Researcher: This site on an IS110 family transposase from Paenibacillus poses a mixed chemical problem: its strands carry hydrophobic side chains among acidic and polar ones. How does a 94-residue minibinder cover such a surface?

The target sequence is: MQPVVGIDVAKGISVIQAFIDRNEPYGRMKNLQHGEKGFEQLGELLETLKQASGVEPVVVLEATGHYHRSLTEYLKRSGWTHYIV

The starting binder is: SKEEKLLRILRRVGRKLDELVDNELVKAILLAISFMFVRWLYRKNPDEIEEEDVEIEITVTPERDGDTTTYNFSFRFAGHTLTVRLRLHRDDNQ

The two are predicted to dock like this:
């Protein structure tokens, strides 16, 4: 079991979806604003996935020129494992 | 809704990945990539994806070369094909 959050990155905002057990969706698709409050919400989701599964979640996002930079900086600063595809 | 339809499609993808791949990290990464692909298709063709007749074809072929395993992923959906080569090093299950 490997929890994951997929992030479809756009300008200033992303659409995210979490998956937790046997690749089942966890919760609904959400809009994530790029900024302190949006990243705090992402961190809360990731911590929730970690607590519920007992496994460190991973984040998968796409490269979108410059739009993903603040998101990847947050993920690096916070120590969450991520993959850019 | 379109969101519920998209999640139903991704649940089908997840079940197929469970049948085809034993590596939990690989399944998670491929599912997330599939999420992005399906969303891209819905944005391009919002009225053209037929709910009841949509076929999903998925293959995953592992290739081992020393400590590296490459997963060749193919995902055909709604007349479009996504191909991905995912390389993992031995002991990347952390």
């Amino acid at each position: 079991m490997q929890p994951v959050v997929g992030i479809d990155v756009a300008k200033g905002i992303s659409v995210i979806q979490a998956f937790i057990d046997r690749n089942e969706p966890y919760g609904r698709m959400k809009n994530l604003q790029h900024g302190e409050k949006g990243f705090e919400q992402l961190g809360e989701l990731l911590e929730t996935l970690k607590q519920a599964s007992g496994v460190e979640p991973v984040v998968v996002l796409e490269a979108t020129g410059h739009y993903h930079r603040s998101l990847t900086e947050y993920l690096k600063r916070s120590g969450w494992t991520h993959y850019i595809v | 809704s379109k969101e519920e339809k998209l999640l139903r499609i991704l649940r089908r993808v997840g079940r197929k990945l469970d049948e085809l791949v034993d590596n939990e990290l690989v399944k998670a990464i491929l599912l997330a990539i599939s999420f992005m692909f399906v969303r891209w298709l819905y944005r391009k063709n919002p009225d053209e994806i037929e709910e009841e007749d949509v076929e999903i074809e998925i293959t995953v072929t592992p290739e081992r070369d020393g400590d590296t395993t490459t997963y060749n992923f193919s995902f055909r959906f709604a007349g479009h094909t996504l191909t991905v080569r995912l390389r993992l090093h031995r002991d990347d299950n952390q």

Modeller: Mostly with its second helix. Binder A28, A32, F35 and M36 lie against the target's strands, while binder R39 and R43 form salt bridges with target D8. Helix 1 adds flanking contacts. All structures and binding effects here are computed, with no experimental test.

Researcher: With that design as the baseline, what does E24L/A32G do?

Modeller: The modelled interaction gets weaker. In helix 2, leucine loses glutamate's hydrogen bond to the target M1 backbone, and glycine only grazes target V60, where alanine packed. Glycine also tends to destabilize helices, so either change could contribute.

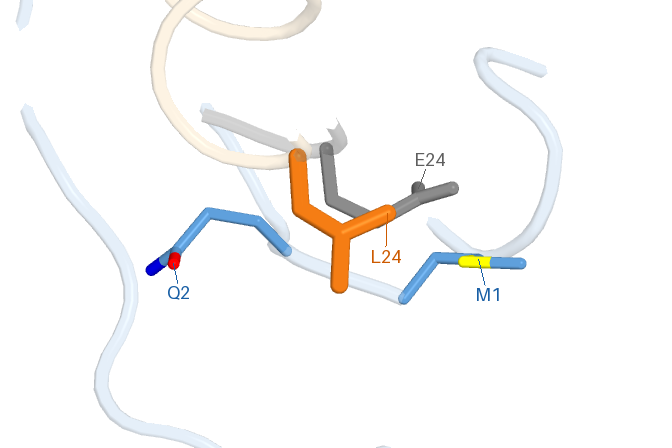
Binder E24L beside target M1 and Q2, with the old side chain gray, the new one orange and target residues blue. These views use one predicted model apiece and draw its polar contacts as dashes; the text follows the consensus of the predictions, so the two can differ.

Researcher: What about A28F/R39M?

Modeller: The modelled interface deteriorates sharply, leaving no reliable pose. Phenylalanine may not fit alanine's place against target Q2 and V4, and methionine cannot keep the salt bridge to target D8.

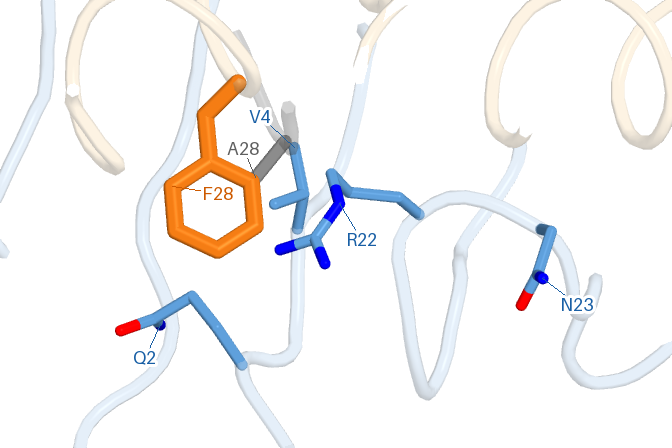
Binder A28F with target Q2, V4, R22 and N23.

Researcher: And A28R/I29L?

Modeller: Predicted binding is much weaker. Arginine adds a hydrogen bond to the target Q2 backbone, and leucine keeps isoleucine's contact with target Y83, but binder L25 loses target V58. Crowding at position 28 is plausible, though the contacts hardly explain so large a loss.

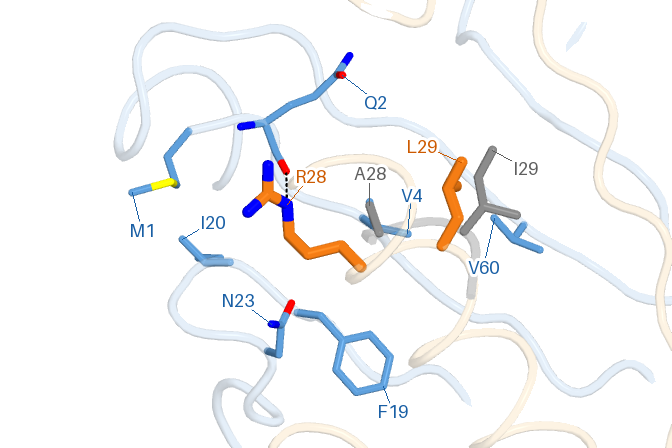
Binder A28R/I29L with target residues including Q2, V4 and V60.

Researcher: How does A28V/F35H fare?

Modeller: It greatly weakens the modelled interaction. Valine keeps alanine's partners and adds target R22. However, binder F35 spans target G6, V15, Q17, F19 and M29, whereas the smaller, more polar histidine retains only Q17. That lost coverage probably matters.

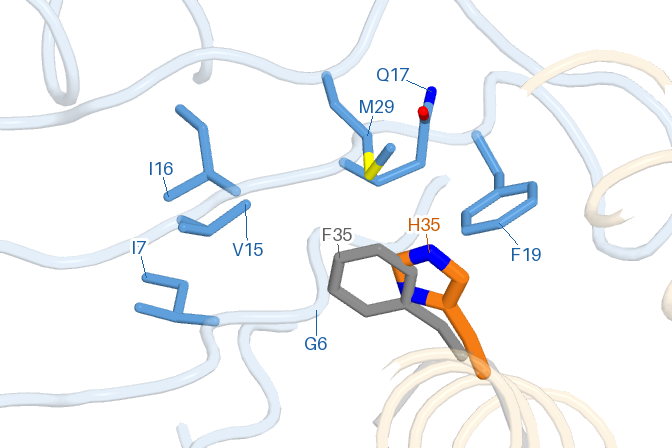
Binder F35H with target residues including G6, V15, Q17, F19 and M29.

Researcher: What happens with L6I/D18E, in helix 1?

Modeller: The modelled interaction is essentially unchanged, so the starting design remains the baseline. Both changes preserve their chemistry: isoleucine still rests on target M29, and glutamate still hydrogen-bonds to target N23.

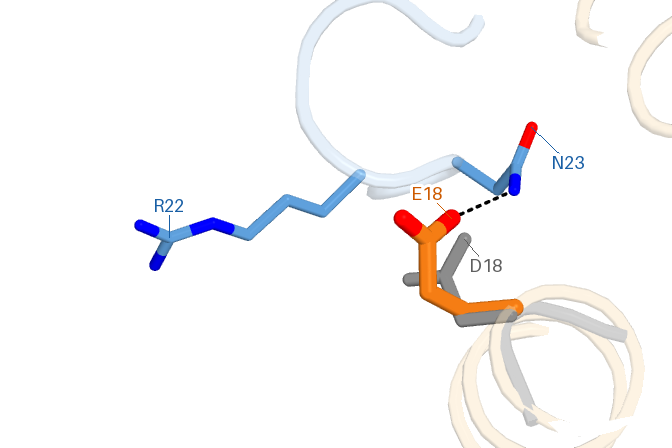
Binder D18E near target R22 and N23.

Researcher: And with E24R/A32L?

Modeller: The predicted interface deteriorates badly, and the binder's placement becomes uncertain. Leucine may be too bulky where alanine meets target V60, while arginine reverses the charge of a side chain that bonded to the target M1 backbone.

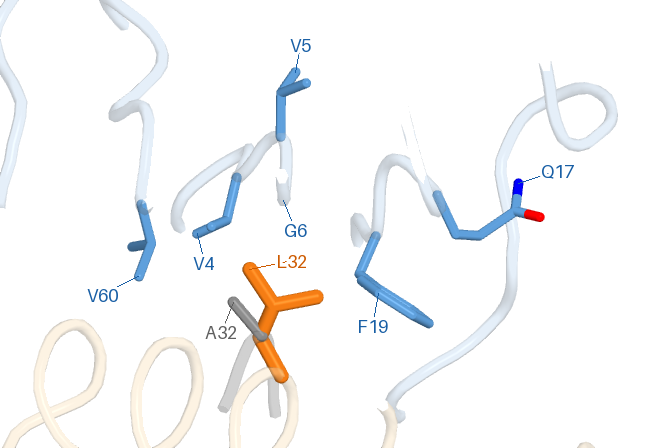
Binder A32L with target residues including V4, G6 and V60.

Researcher: What does the L10R/R39I mutant give?

Modeller: A weaker modelled interaction, in a shifted pose. Binder position 10 leaves target F19 for the target loop from N23 to P25. Isoleucine touches target M29 but forfeits arginine's salt bridge to target D8. The new contacts apparently fail to compensate.

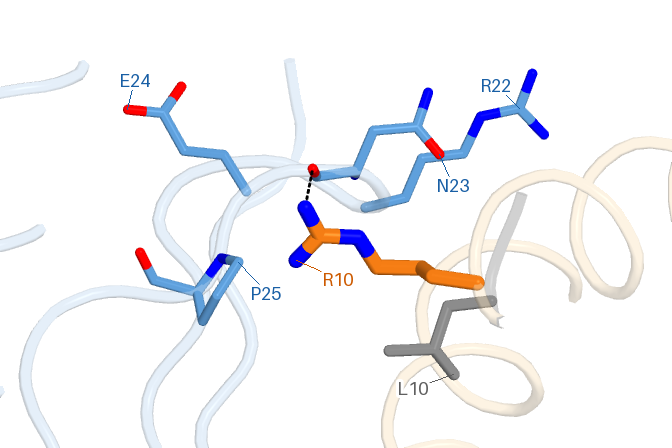
Binder L10R near target R22, N23, E24 and P25, with the old binder laid onto the new pose.

Researcher: How about L31Q/M36I?

Modeller: The modelled interface improves, and this mutant becomes the baseline. Glutamine keeps leucine's packing against target F19 and N23, and its amide adds a hydrogen bond to the N23 backbone. Isoleucine retains methionine's contacts with target V60 and L61 and adds I7 and E62. Binder D18 also trades its bond to target N23 for a salt bridge with target R22. Either change could be responsible.

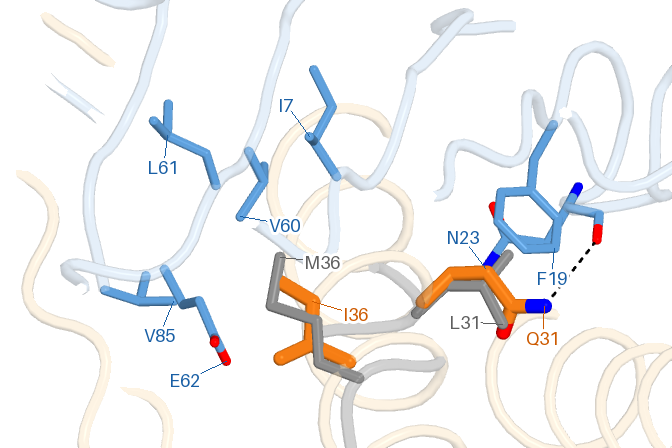
Binder L31Q/M36I with target residues including I7, F19, N23, V60, L61 and E62.

Researcher: What comes of L25M/F35T?

Modeller: A far weaker predicted interaction, without a dependable pose. Threonine is probably too small to replace phenylalanine's broad coverage of the strands, although methionine may also disturb the packing of binder L25 against target Q2 and V58.

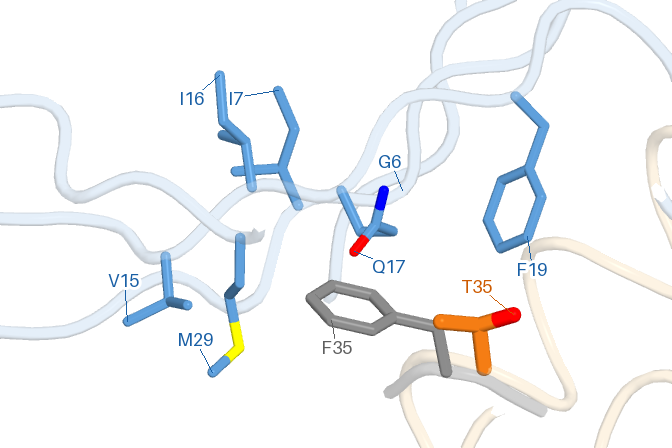
Binder F35T with target residues including G6, Q17, F19 and M29.

Researcher: And Q31Y/I33K?

Modeller: The modelled interaction gets stronger, so both changes join the baseline. Tyrosine keeps glutamine's contacts, adding packing against target R22 and another hydrogen bond to target N23. Isoleucine simply touched target V85; lysine also bonds to its backbone and forms a salt bridge with target E62. Both new side chains combine a nonpolar body with a polar tip, which seems to suit these loops.

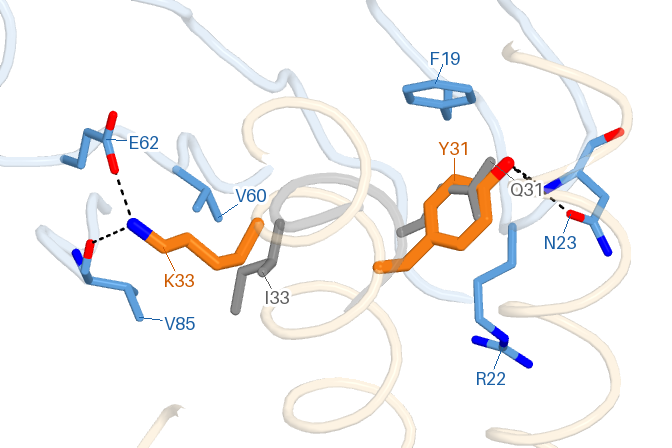
Binder Q31Y/I33K with target F19, R22, N23, V60, E62 and V85.

Researcher: What does L20I/T59L do?

Modeller: It weakens predicted binding. Neither binder position, 20 in helix 1 or 59 in strand 1, touches the target consistently before or after, so the contacts offer no explanation.

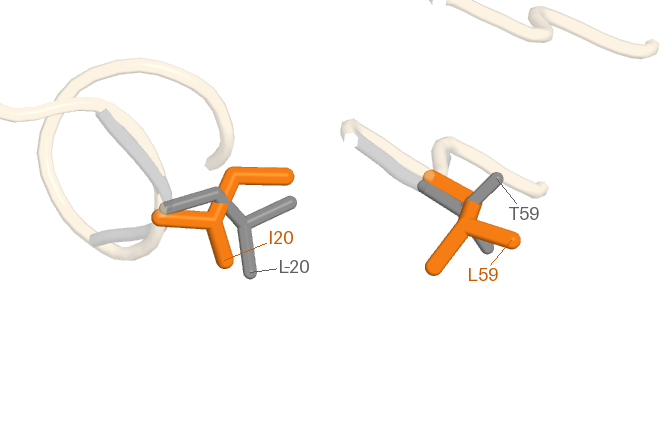
Binder L20I/T59L, with no target residue close enough to draw.

Researcher: How does E24D/K33V compare?

Modeller: The modelled interface deteriorates severely. The shorter aspartate loses glutamate's hydrogen bond to target M1 and salt bridge with target R22. Valine still touches target V85 but cannot make lysine's polar links to that backbone or to target E62.

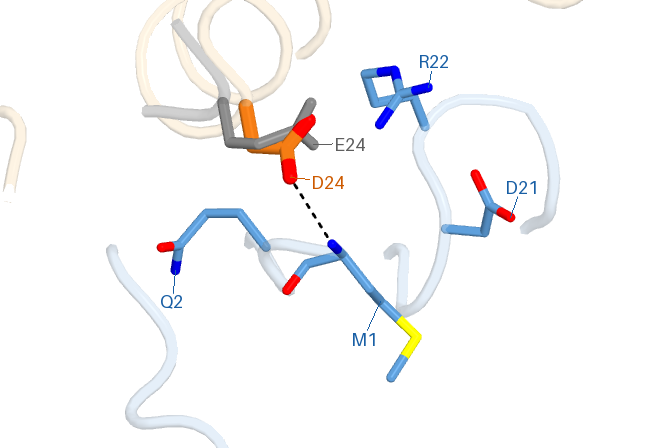
Binder E24D near target M1, Q2, D21 and R22.

Researcher: And R11K/Y31N?

Modeller: Here the modelled interaction gets weaker. Binder position 11 moves from target N23 to P25. Asparagine still meets target F19 and N23 but lacks tyrosine's hydrogen bonds and its packing against target R22, perhaps for want of reach.

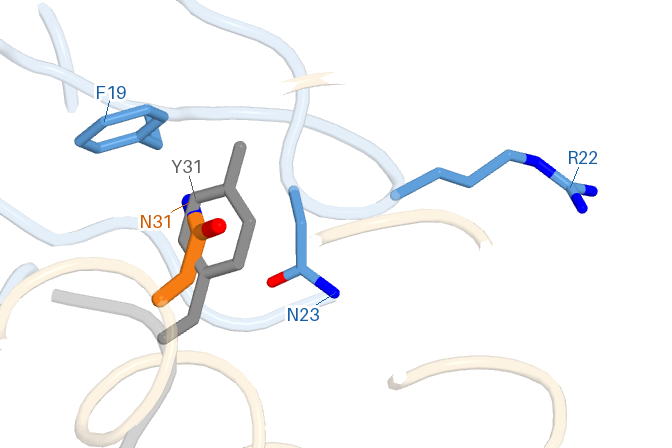
Binder Y31N with target F19, R22 and N23.

Researcher: What about E24D/T59L?

Modeller: The predicted interface deteriorates. Aspartate again loses the links to target M1 and R22, and binder Y31 drops a hydrogen bond to target N23. Binder position 59 still has no stable contact, but both mutants containing T59L fare worse, so an indirect cost is possible.

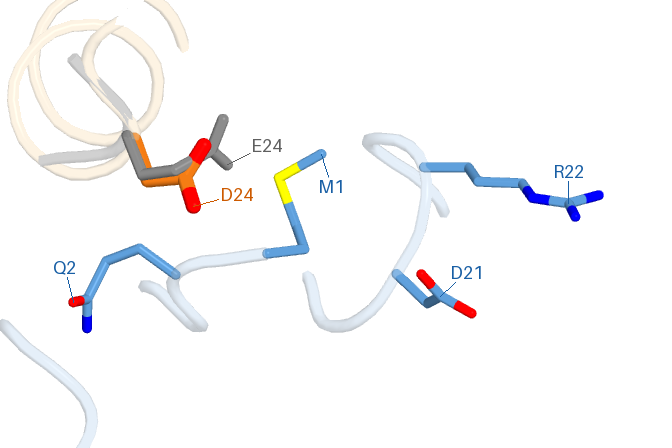
Binder E24D beside target M1, Q2, D21 and R22.

Researcher: And E24D/Y31Q?

Modeller: Predicted binding holds about level, and the baseline stays. Aspartate merely rests against target M1, while glutamine preserves the hydrogen bond to the target N23 backbone that asparagine lacked. Helix 1 gains packing, which may offset the losses. Since E24D is tolerated here, K33V may explain much of the earlier severe drop.

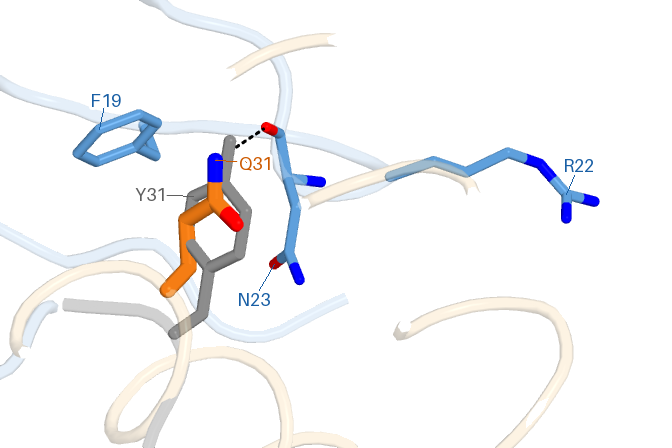
Binder Y31Q with target F19, R22 and N23.

Researcher: What is the effect of K27W/A32R?

Modeller: The modelled interaction becomes far weaker, and no trustworthy pose emerges. Arginine would put bulk and charge where alanine meets hydrophobic target V4 and V60. That seems the likelier problem, though tryptophan also replaces a lysine lying against target R22.

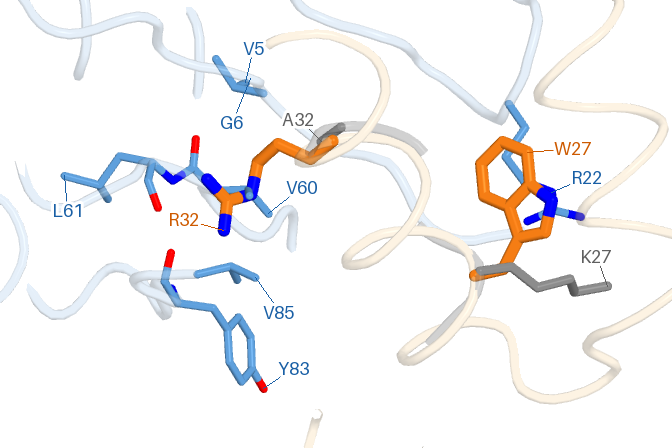
Binder K27W/A32R laid onto the earlier design's pose, with target residues including G6, R22, V60 and Y83.

Researcher: How does L10Q/E24L turn out?

Modeller: The computed interface deteriorates greatly, and the pose shifts. Binder position 10 only brushes the target before and after. Leucine at 24 swaps glutamate's polar links for packing against target Q2, while binder F35 loses target G6 and binder I36 loses target L61, suggesting the disturbance reaches the central packing.

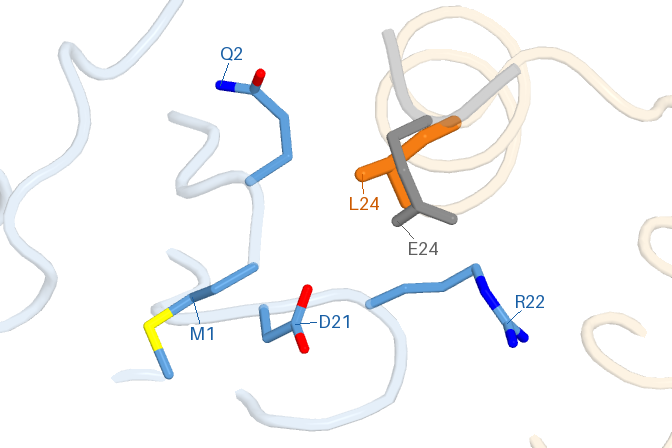
Binder E24L near target M1, Q2, D21 and R22.

Researcher: What about F35N/R43N?

Modeller: The modelled interaction gets much weaker, and the binder settles in a different position. Asparagine at 35 touches target F19 in place of phenylalanine's packing against target G6, Q17 and M29. Farther along helix 2, asparagine at 43 loses arginine's salt bridge with target D8 and finds no lasting partner. Removing a hydrophobic anchor and a charged one together probably lets the helix slip.

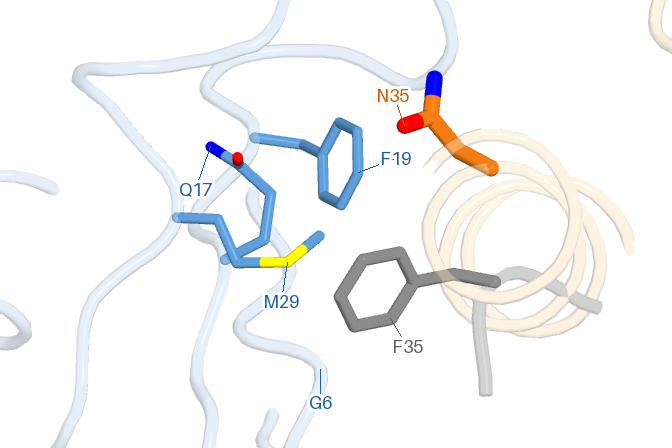
Binder F35N with target G6, Q17, F19 and M29.

Researcher: And E24L/V84L?

Modeller: The modelled interaction weakens. In strand 3, binder position 84 touches target V85 with either side chain. Leucine at 24 contacts target M1 but loses the hydrogen bond and salt bridge, and binder Y31 gives up some contact with target R22 and N23. Those losses may account for the result.

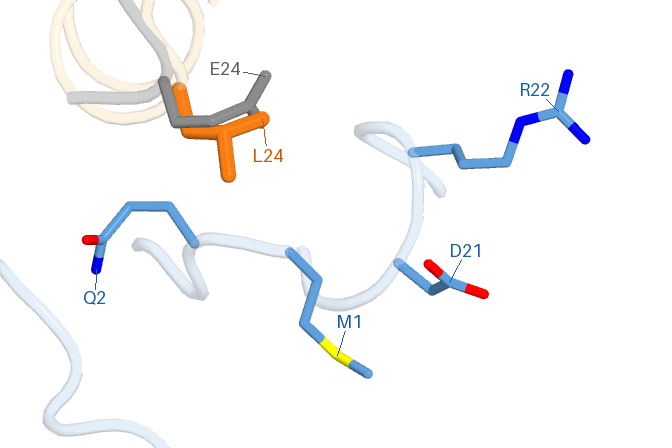
Binder E24L beside target M1, Q2, D21 and R22.

Researcher: Which design comes out best overall?

Modeller: The baseline reached through L31Q/M36I and then Q31Y/I33K, which differs from the start by L31Y/I33K/M36I. Its modelled interaction is far stronger than the starting design's, and its interface is predicted with confidence.

Its sequence is: SKEEKLLRILRRVGRKLDELVDNELVKAILYAKSFIFVRWLYRKNPDEIEEEDVEIEITVTPERDGDTTTYNFSFRFAGHTLTVRLRLHRDDNQ

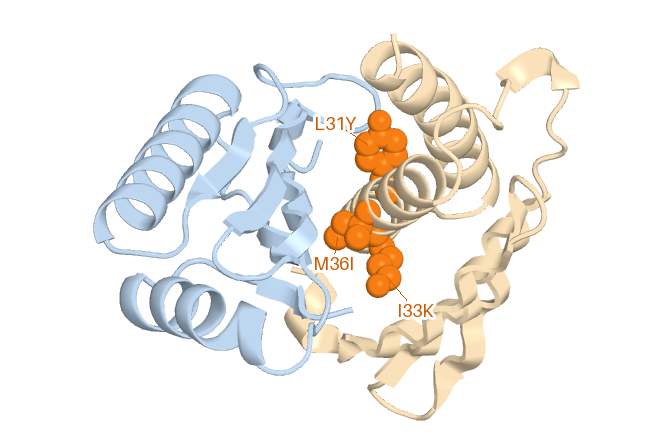
The whole final complex, with the target pale blue, the binder pale orange and the side chains changed by L31Y/I33K/M36I as orange spheres.

Researcher: So what does this target want from a binder?

Modeller: The predictions favor a helix with a close-fitting hydrophobic centre and polar links around it. Because the changes come in pairs, each position's preference is an inference. In the centre, the favored pattern is alanine at binder positions 28 and 32, over target V4 and V60; a large nonpolar ring at 35, across target G6, Q17 and M29; and isoleucine at 36, against target I7 and L61.

Around that centre, binder position 31 seems to need enough reach to pack on target F19 and hydrogen-bond to target N23, as tyrosine and glutamine do. The predictions also favor lysine at 33 for target E62 and V85, arginines at 39 and 43 for target D8, and glutamate at 24 for target M1 and R22, with aspartate there tolerated in only one pairing.

They argue against larger side chains at binder positions 28 and 32, glycine at 32, smaller polar residues at 35, leucine or arginine at 24, and loss of the positive charges facing target D8 and E62.